# A nanobody against an anti-sigma factor antagonist

The target is an anti-sigma factor antagonist from Pseudomonadota, or possibly one domain of that protein.

Target sequence: MMQVDVRDDAGIVLIEPTGDIDGKTAPDFQDQVLVRVQPGARIVLNLARVPFMSSAGLRSMLLIYREAKSRGAKVVLAQVNKDIRGSMSATGFLSFFVVCDSVQDGMREAGG

The site is mostly helical, and the binder is a nanobody (VHH) with three binding loops, CDR1 to CDR3.

Starting nanobody: EVQLVESGGGLVQAGGSLRLSCVASGITLGDSLLAWYRQPPGNERDWVATIVLDDTSYADSVKGRFTVSRDNAKNTLYLQMNSLEPEDTATYYCWDLEYDIWGQGTLVTVSS

Predicted complex (target, then binder):
């Protein structure tokens, strides 16, 4: 079972999933992120505790991107491990996101 | 019921151009997340280009030579391929992320 922790930090929504994001867990992950994609929202999605993301997870990421763009919201990724970053790059998904090495950098990017 | 059908492939000499079409039936492409992939002979599918709303992204190997676009009136996604190289030889597929469906593919052969 995957968990998603959400908190507000200085007007930025920090979303921290824990566990694999695969065909079983991607729908819940997607739903929990999408409810926070409000007009003008500033979101940091911290993937530090996500070891693996399947094609279903990657698809959810692009759907999140589309919703964010349509609503003028901003989603910044933080702490994406090398395997997930590699998969995102190889499938062309990475270029749609700003990716930061730390949550602090992600918060600064989302706020700016 | 829901289908994507690619067409426009064929044999072309290096330096030439082709325009591929992907026609949707049973769905409206609209603002869907749409992509082109290609599978070179004996290899896995590689990402080529993605269009999300008005944003486009391209693989480094095709950037500046390929352009993705869509015509909502014709329910069609296009891939304009210029300055073709033998390394572009592949079966080209379109993908609709929202419905998670793929076309059957259209073969492009680039001869030197």
């Amino acid at each position: 079972m995957m968990q998603v922790d959400v908190r507000d930090d200085a007007g930025i929504v920090l979303i921290e999933p824990t566990g694999d994001i695969d065909g079983k867990t991607a729908p819940d992950f997607q739903d929990q992120v999408l409810v926070r994609v409000q007009p003008g929202a500033r979101i940091v999605l911290n993937l530090a505790r996500v070891p693996f993301m399947s094609s279903a997870g990657l698809r959810s990421m692009l759907l999140i991107y589309r919703e964010a763009k349509s609503r003028g919201a901003k989603v910044v990724l933080a702490q994406v491990n090398k395997d997930i970053r590699g998969s995102m790059s190889a499938t062309g998904f990475l270029s749609f996101f700003v990716v930061c090495d730390s949550v602090q950098d992600g918060m600064r990017e989302a706020g700016g | 019921e829901v289908q994507l059908v690619e067409s426009g492939g064929g044999l072309v000499q290096a330096g030439g151009s082709l325009r591929l079409s992907c026609v949707a039936s049973g769905i409206t492409l609209g603002d869907s997340l749409l992509a082109w992939y290609r599978q070179p002979p004996g290899n896995e599918r590689d990402w080529v280009a993605t269009i999300v709303l008005d944003d486009t992204s391209y693989a480094d190997s095709v950037k500046g030579r390929f352009t993705v676009s869509r015509d909502n009136a014709k329910n069609t996604l296009y891939l304009q391929m210029n300055s073709l190289e033998p390394e572009d030889t592949a079966t080209y597929y379109c993908w609709d992320l929202e419905y998670d469906i793929w076309g059957q593919g259209t073969l492009v052969t680039v001869s030197s």

One stretch of the target site mixes the nonpolar L58, L62 and L63 with Y65 and the basic R59, R66 and K69. Another runs from S89 to F96 and includes the rings of F93 and F96. Numbering is sequential along each chain and follows no antibody scheme.

The structures and the effects of all substitutions are inferred from computer predictions, not measured. Each variant is made from, and compared with, the working design, meaning the best nanobody so far.

## Across the three loops

What does T50W + E98W do? The binder's T50, in CDR2, rests against target F96, and its E98, in CDR3, forms a salt bridge with target R66.

Result: The modelled interface deteriorates. W50 reaches target L62, G92, F93 and F96 and hydrogen-bonds to the T91 backbone, while W98 meets L63 and makes a backbone hydrogen bond to R59. The added bulk or the lost salt bridge could be responsible.

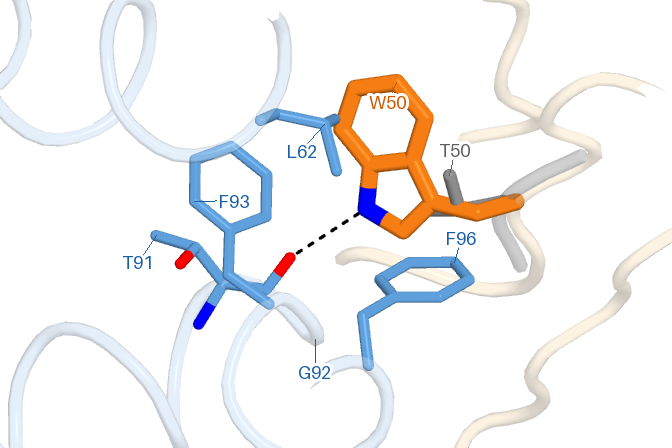
T50W beside target L62, T91, G92, F93 and F96, with the old side chain gray, the new one orange and the target's residues blue. Throughout, dashed lines are the polar contacts of just the one model drawn; the discussion ignores those that don't recur across predictions.

How does L97Y fare? In CDR3, the binder's L97 lies against target L62.

Result: The ranking is essentially unchanged, and leucine stays. Y97 also lies against L62, suggesting that either large side chain can cover this nonpolar spot.

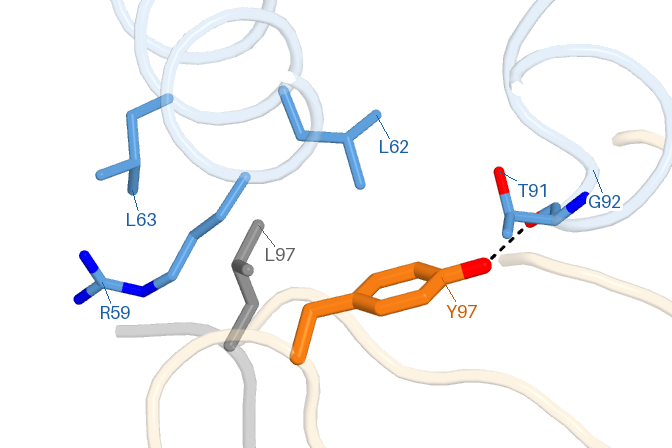
L97Y with target R59, L62, L63, T91 and G92.

What follows from G30E? The binder's G30, in CDR1, has no lasting contact with the target.

Result: Predicted binding is about the same, so the substitution is set aside. E30 finds no steady partner either. A salt bridge appears between binder D100 and target R59, without evident benefit.

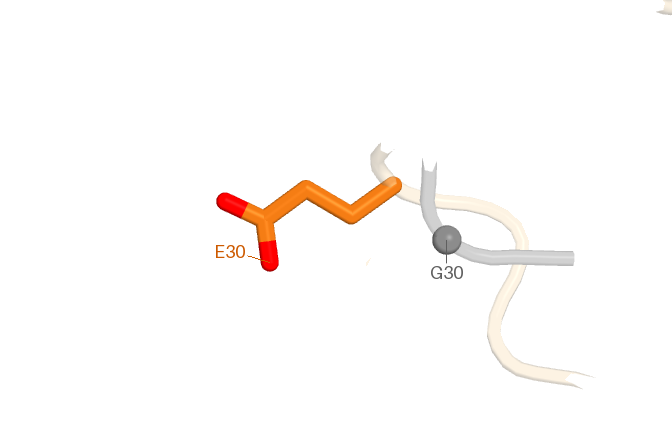
G30E, with no target residue near enough to draw.

What about S57Y? In CDR2, the binder's S57 hydrogen-bonds to target S95 and touches F96.

Result: This variant ranks worse. Y57 hydrogen-bonds to target Y65 and leans on S95 and F96. Binder L33 trades target L63 and R66 for F93 and F96, and binder Y37 bonds to the target's A90 backbone. The larger ring may force a less favorable fit.

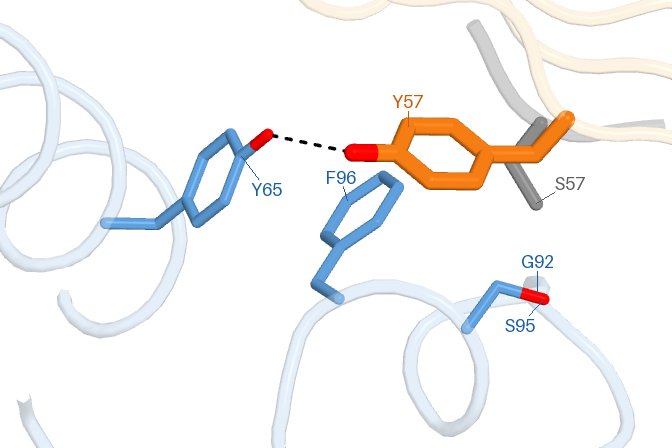
S57Y with target Y65, G92, S95 and F96.

How does S32Y affect the interface? The binder's S32, in CDR1, only grazes target R66.

Result: The modelled interface improves, and S32Y enters the working design. Y32 itself makes no steady contact, so the effect seems indirect. Binder Y37 and T50 gain hydrogen bonds to the target backbone at A90 and T91, respectively. Binder L33 leaves target L63 and R66 for F93, and binder V52 also leaves R66, suggesting that the nanobody settles differently.

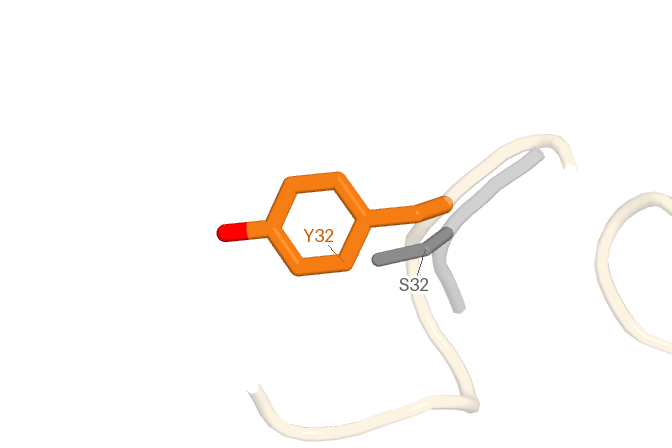
S32Y, with the old binder laid onto the new pose and no target residue near enough to draw.

## CDR2 beside target Y65 and K69

What happens with D55M + S57R? The binder's D55 hydrogen-bonds to target Y65, forms a salt bridge with K69 and touches F96. Its S57 now bonds to the target's G92 backbone and also touches F96.

Result: The predicted loss is large, and the nanobody cannot be placed reliably. Removing an acid and adding arginine near the target's basic residues may spoil the charge match, though the two effects cannot be separated.

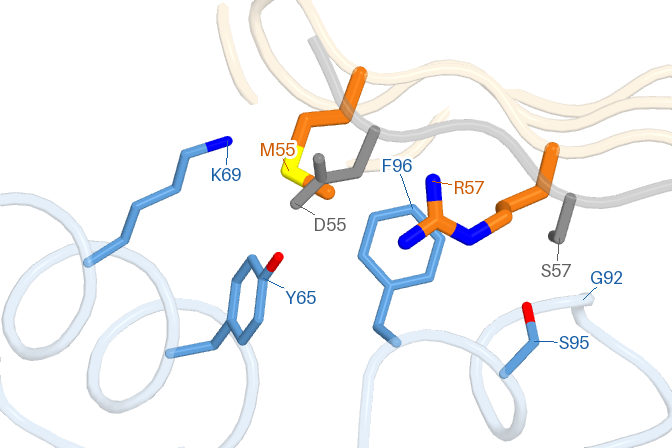
D55M + S57R with target Y65, K69, G92, S95 and F96.

And D55G alone? This removes the binder side chain that meets target Y65, K69 and F96.

Result: The substitution is predicted to impair binding. G55 only brushes K69 and F96, and the missing salt bridge and hydrogen bond are the likely cost.

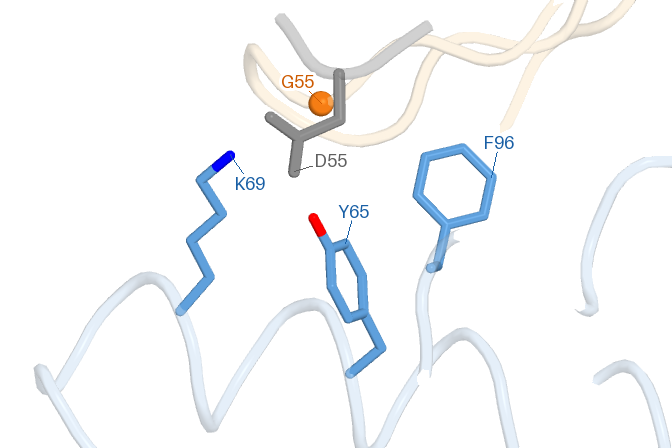
D55G with target Y65, K69 and F96.

## CDR1 and CDR3 along target R59 to R66

What does G30E + E98M bring? The binder's G30 has no steady partner, and its E98 now makes only glancing contact with target R59.

Result: The pair is predicted to boost binding, and both substitutions are carried forward. M98 lies against target R59 and L63, binder Y32 meets target R66, and E30 stays free. Methionine plausibly suits leucine and the nonpolar stem of arginine better than glutamate does. G30E made little difference earlier, but E98M is not tested alone.

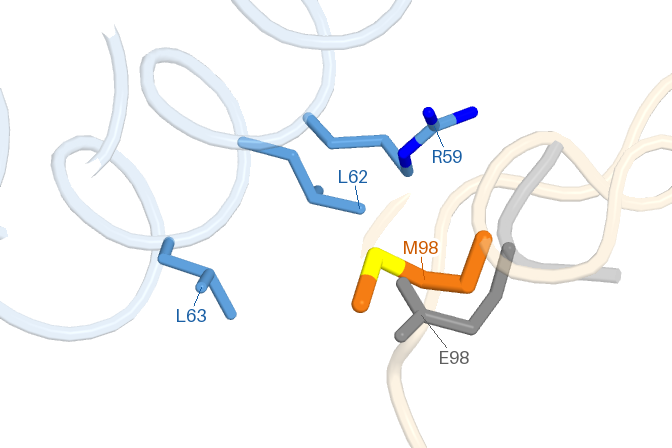
E98M with target R59, L62 and L63.

What if Y32S restores the original serine? The binder's Y32 now rests on target L62 and R66.

Result: The variant ranks better and becomes the working design. S32 merely skims L62, so the contacts do not explain the gain. The preference at this position apparently depends on the rest of the binder.

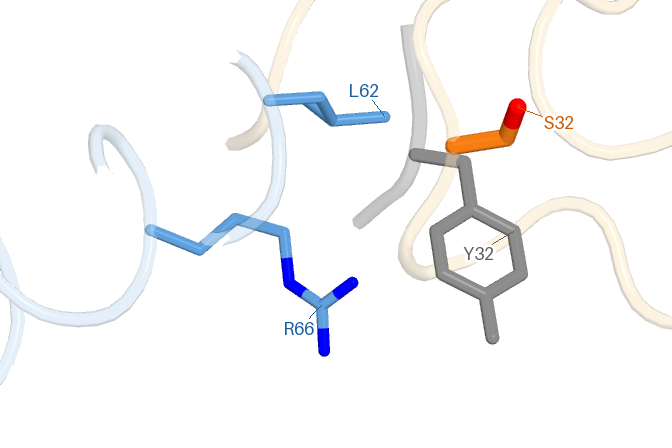
Y32S with target L62 and R66.

How does D31Y compare? In CDR1, the binder's D31 sits against target R66 and makes a backbone hydrogen bond to it.

Result: The modelled interface holds level, and aspartate stays. Y31 keeps both interactions, probably because a backbone bond needs no particular side chain.

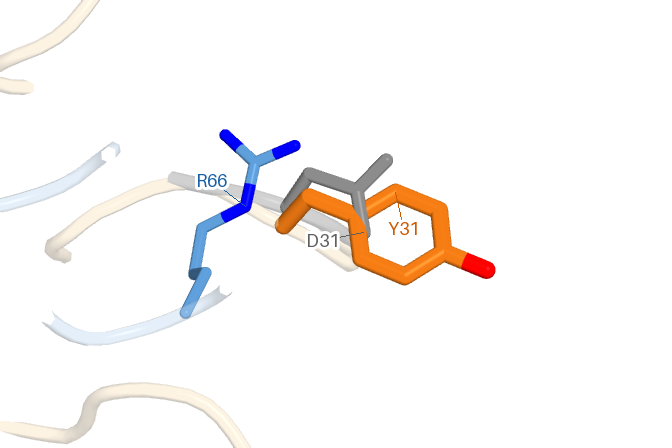
D31Y beside target R66.

## CDR2 at the aromatic patch, and its neighbors

What comes of T50S + V52R? The binder's T50 bonds to the target's T91 backbone and touches G92 and F96. Its V52 sits among target L62, Y65 and F96.

Result: This variant ranks far worse, with no dependable bound arrangement. A long, charged arginine may fit poorly among those largely nonpolar side chains, but losing the threonine methyl group could also matter.

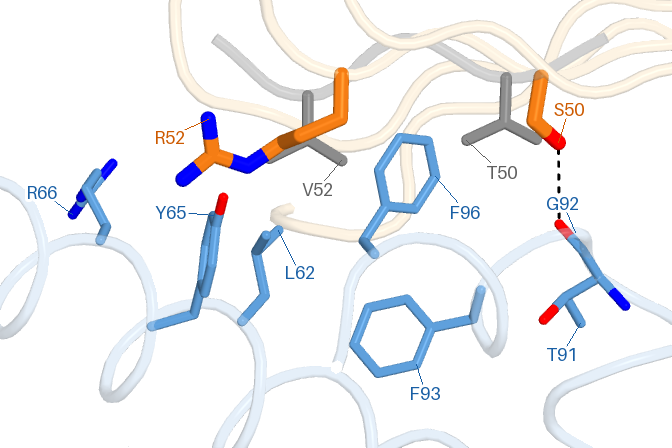
T50S + V52R with target L62, Y65, R66, T91, G92, F93 and F96.

What does D31L change? It replaces the binder's acid beside target R66 with a nonpolar side chain.

Result: There is no clear predicted gain or loss, and the working design stands. L31 retains the packing and the backbone bond to R66, so negative charge seems unnecessary here.

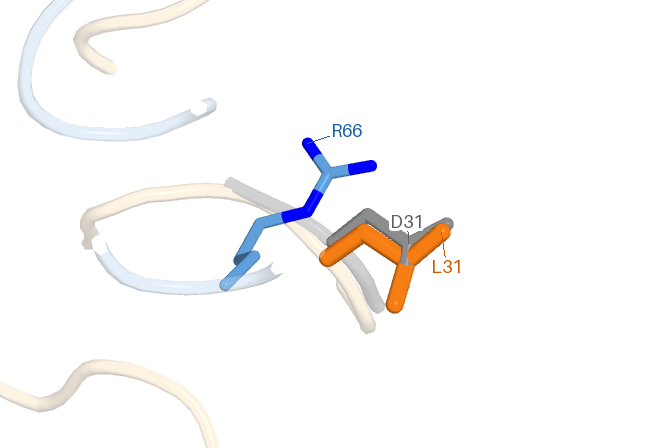
D31L beside target R66.

How does S32Y + T50I fare? The binder's S32 skims target L62, while its T50 bonds to the target's T91 backbone and touches G92 and F96.

Result: The modelled interface deteriorates sharply. Y32 grazes target R66, and I50 meets G92, F93 and F96 but has no hydroxyl to offer T91. Binder D31, L33 and Y37 lose contacts with target R66, F93 and A90, respectively, although binder D55, S57 and L97 gain others. Y32 already ranks below serine in this background, and the lost T91 bond may add to the damage.

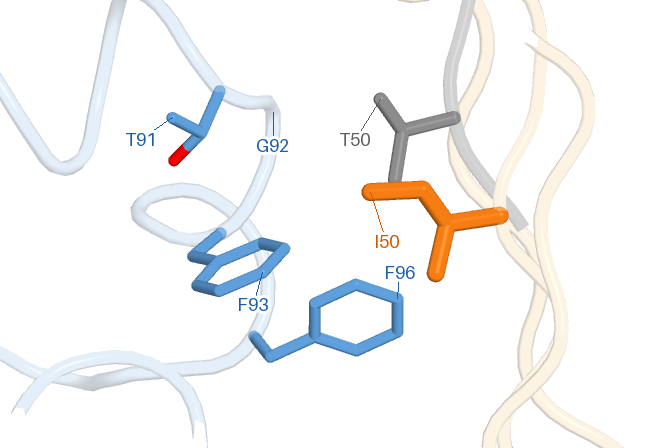
T50I with target T91, G92, F93 and F96.

What about S32V + D100N? The binder's S32 and its CDR3 residue D100 lightly touch target L62 and R59, respectively.

Result: The pair is predicted to diminish binding greatly. V32 still only skims L62, and N100 has no steady contact. Losing a negative charge near R59 might contribute, but such faint contacts do not explain so large a drop.

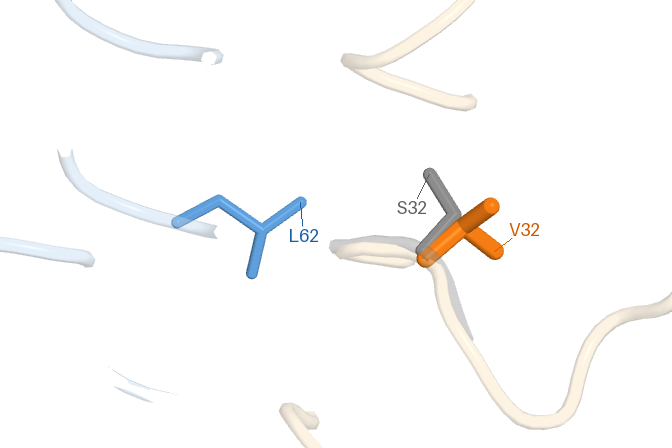
S32V beside target L62.

What does V52A do? It shortens the binder side chain lying among target L62, Y65 and F96.

Result: The ranking hardly moves, and valine is retained. A52 loses L62, keeps F96 and makes a backbone hydrogen bond to Y65. New contacts from binder W47 to target A90 and from binder L53 to target Y65 may compensate.

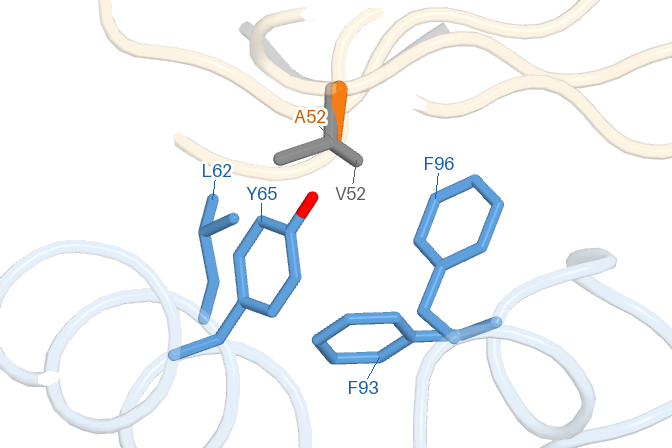
V52A with target L62, Y65, F93 and F96.

How does T56K compare? In CDR2, the binder's T56 just brushes target F96.

Result: Predicted binding stays much the same, and threonine remains. K56 has equally little contact with F96, which suggests a peripheral position.

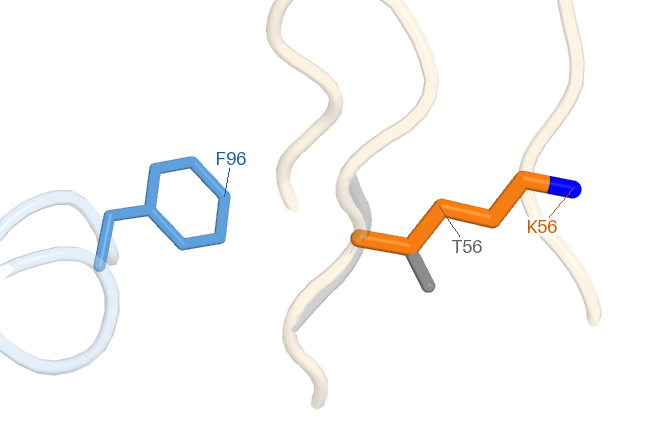
T56K beside target F96.

## The loops facing target R66, L62 and F96

What happens with D31F? An aromatic ring replaces the binder's aspartate against target R66.

Result: The variant ranks about level and is not kept. F31 preserves the packing and backbone bond, again suggesting that the main chain matters more here than the side chain.

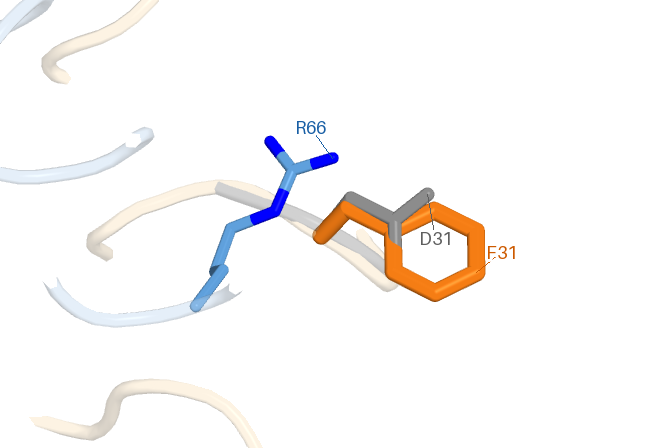
D31F beside target R66.

What follows from T56V + L97Q? The binder's T56 brushes target F96, while its L97 now nestles against target L58, R59 and L62.

Result: There is a large predicted loss. V56 has no steady contact, and Q97 only grazes R59. Binder D31, L33 and Y37 lose contacts, while D55 and S57 gain some. A polar amide probably replaces leucine poorly on this nonpolar surface, though T56V may share the blame.

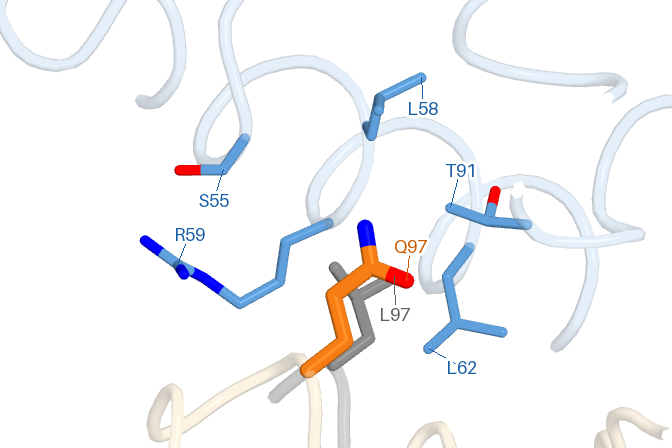
L97Q with target S55, L58, R59, L62 and T91.

How does S57A + L97S fare? The binder's S57 bonds to the target's G92 backbone and touches F96, and its L97 covers target L58, R59 and L62.

Result: The pair ranks far worse. A57 keeps F96 but loses the hydrogen bond, S97 scarcely reaches R59 and L62, and binder T50 parts from target G92. Both the missing bond and the reduced nonpolar packing are plausible causes.

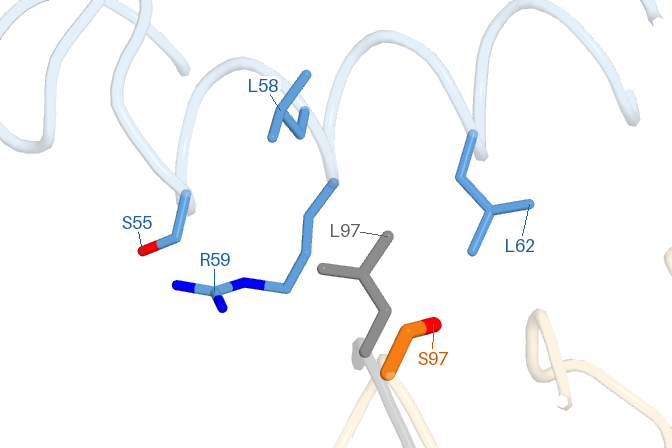
L97S with target S55, L58, R59 and L62.

## The whole interface

The best design is the starting nanobody with G30E + E98M, position 32 having returned to serine. It ranks far better than the start, and its interface is predicted with confidence.

Final nanobody: EVQLVESGGGLVQAGGSLRLSCVASGITLEDSLLAWYRQPPGNERDWVATIVLDDTSYADSVKGRFTVSRDNAKNTLYLQMNSLEPEDTATYYCWDLMYDIWGQGTLVTVSS

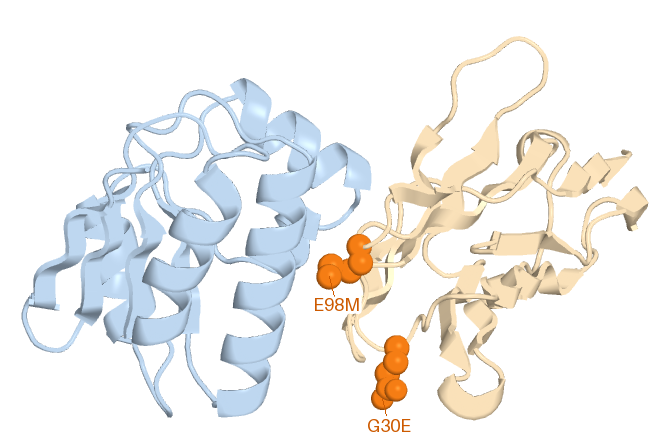
The whole final complex, with the target pale blue, the binder pale orange and the side chains changed by G30E + E98M as orange spheres.

The predictions favor a binder that covers the target's nonpolar surface. Binder L97 and M98 lie over target R59 and L62, binder L33 spans target L62 and F93, and binder V52 meets target L62, Y65 and F96. Position 97 appears to need a large, mostly nonpolar side chain such as leucine or tyrosine, while position 52 accepts valine or alanine.

Around that surface, the predictions favor small polar side chains in CDR2: D55 for target Y65 and K69, and T50 and S57 for the target backbone at T91 and G92. Binder Y37, W47 and W95 add contacts along target A90 to G92. Binder position 31 tolerates tyrosine, leucine and phenylalanine, and position 56 tolerates lysine, all without a predicted gain.

The clearest changes to avoid in the binder are removing the acid at 55 and placing tyrosine at 57. With less certainty, because they come in pairs, the predictions also disfavor bulky nonpolar residues at 50, arginine at 52, glutamine or serine at 97, and S32V + D100N. Position 32 is worth rechecking after other substitutions, since its preference can reverse.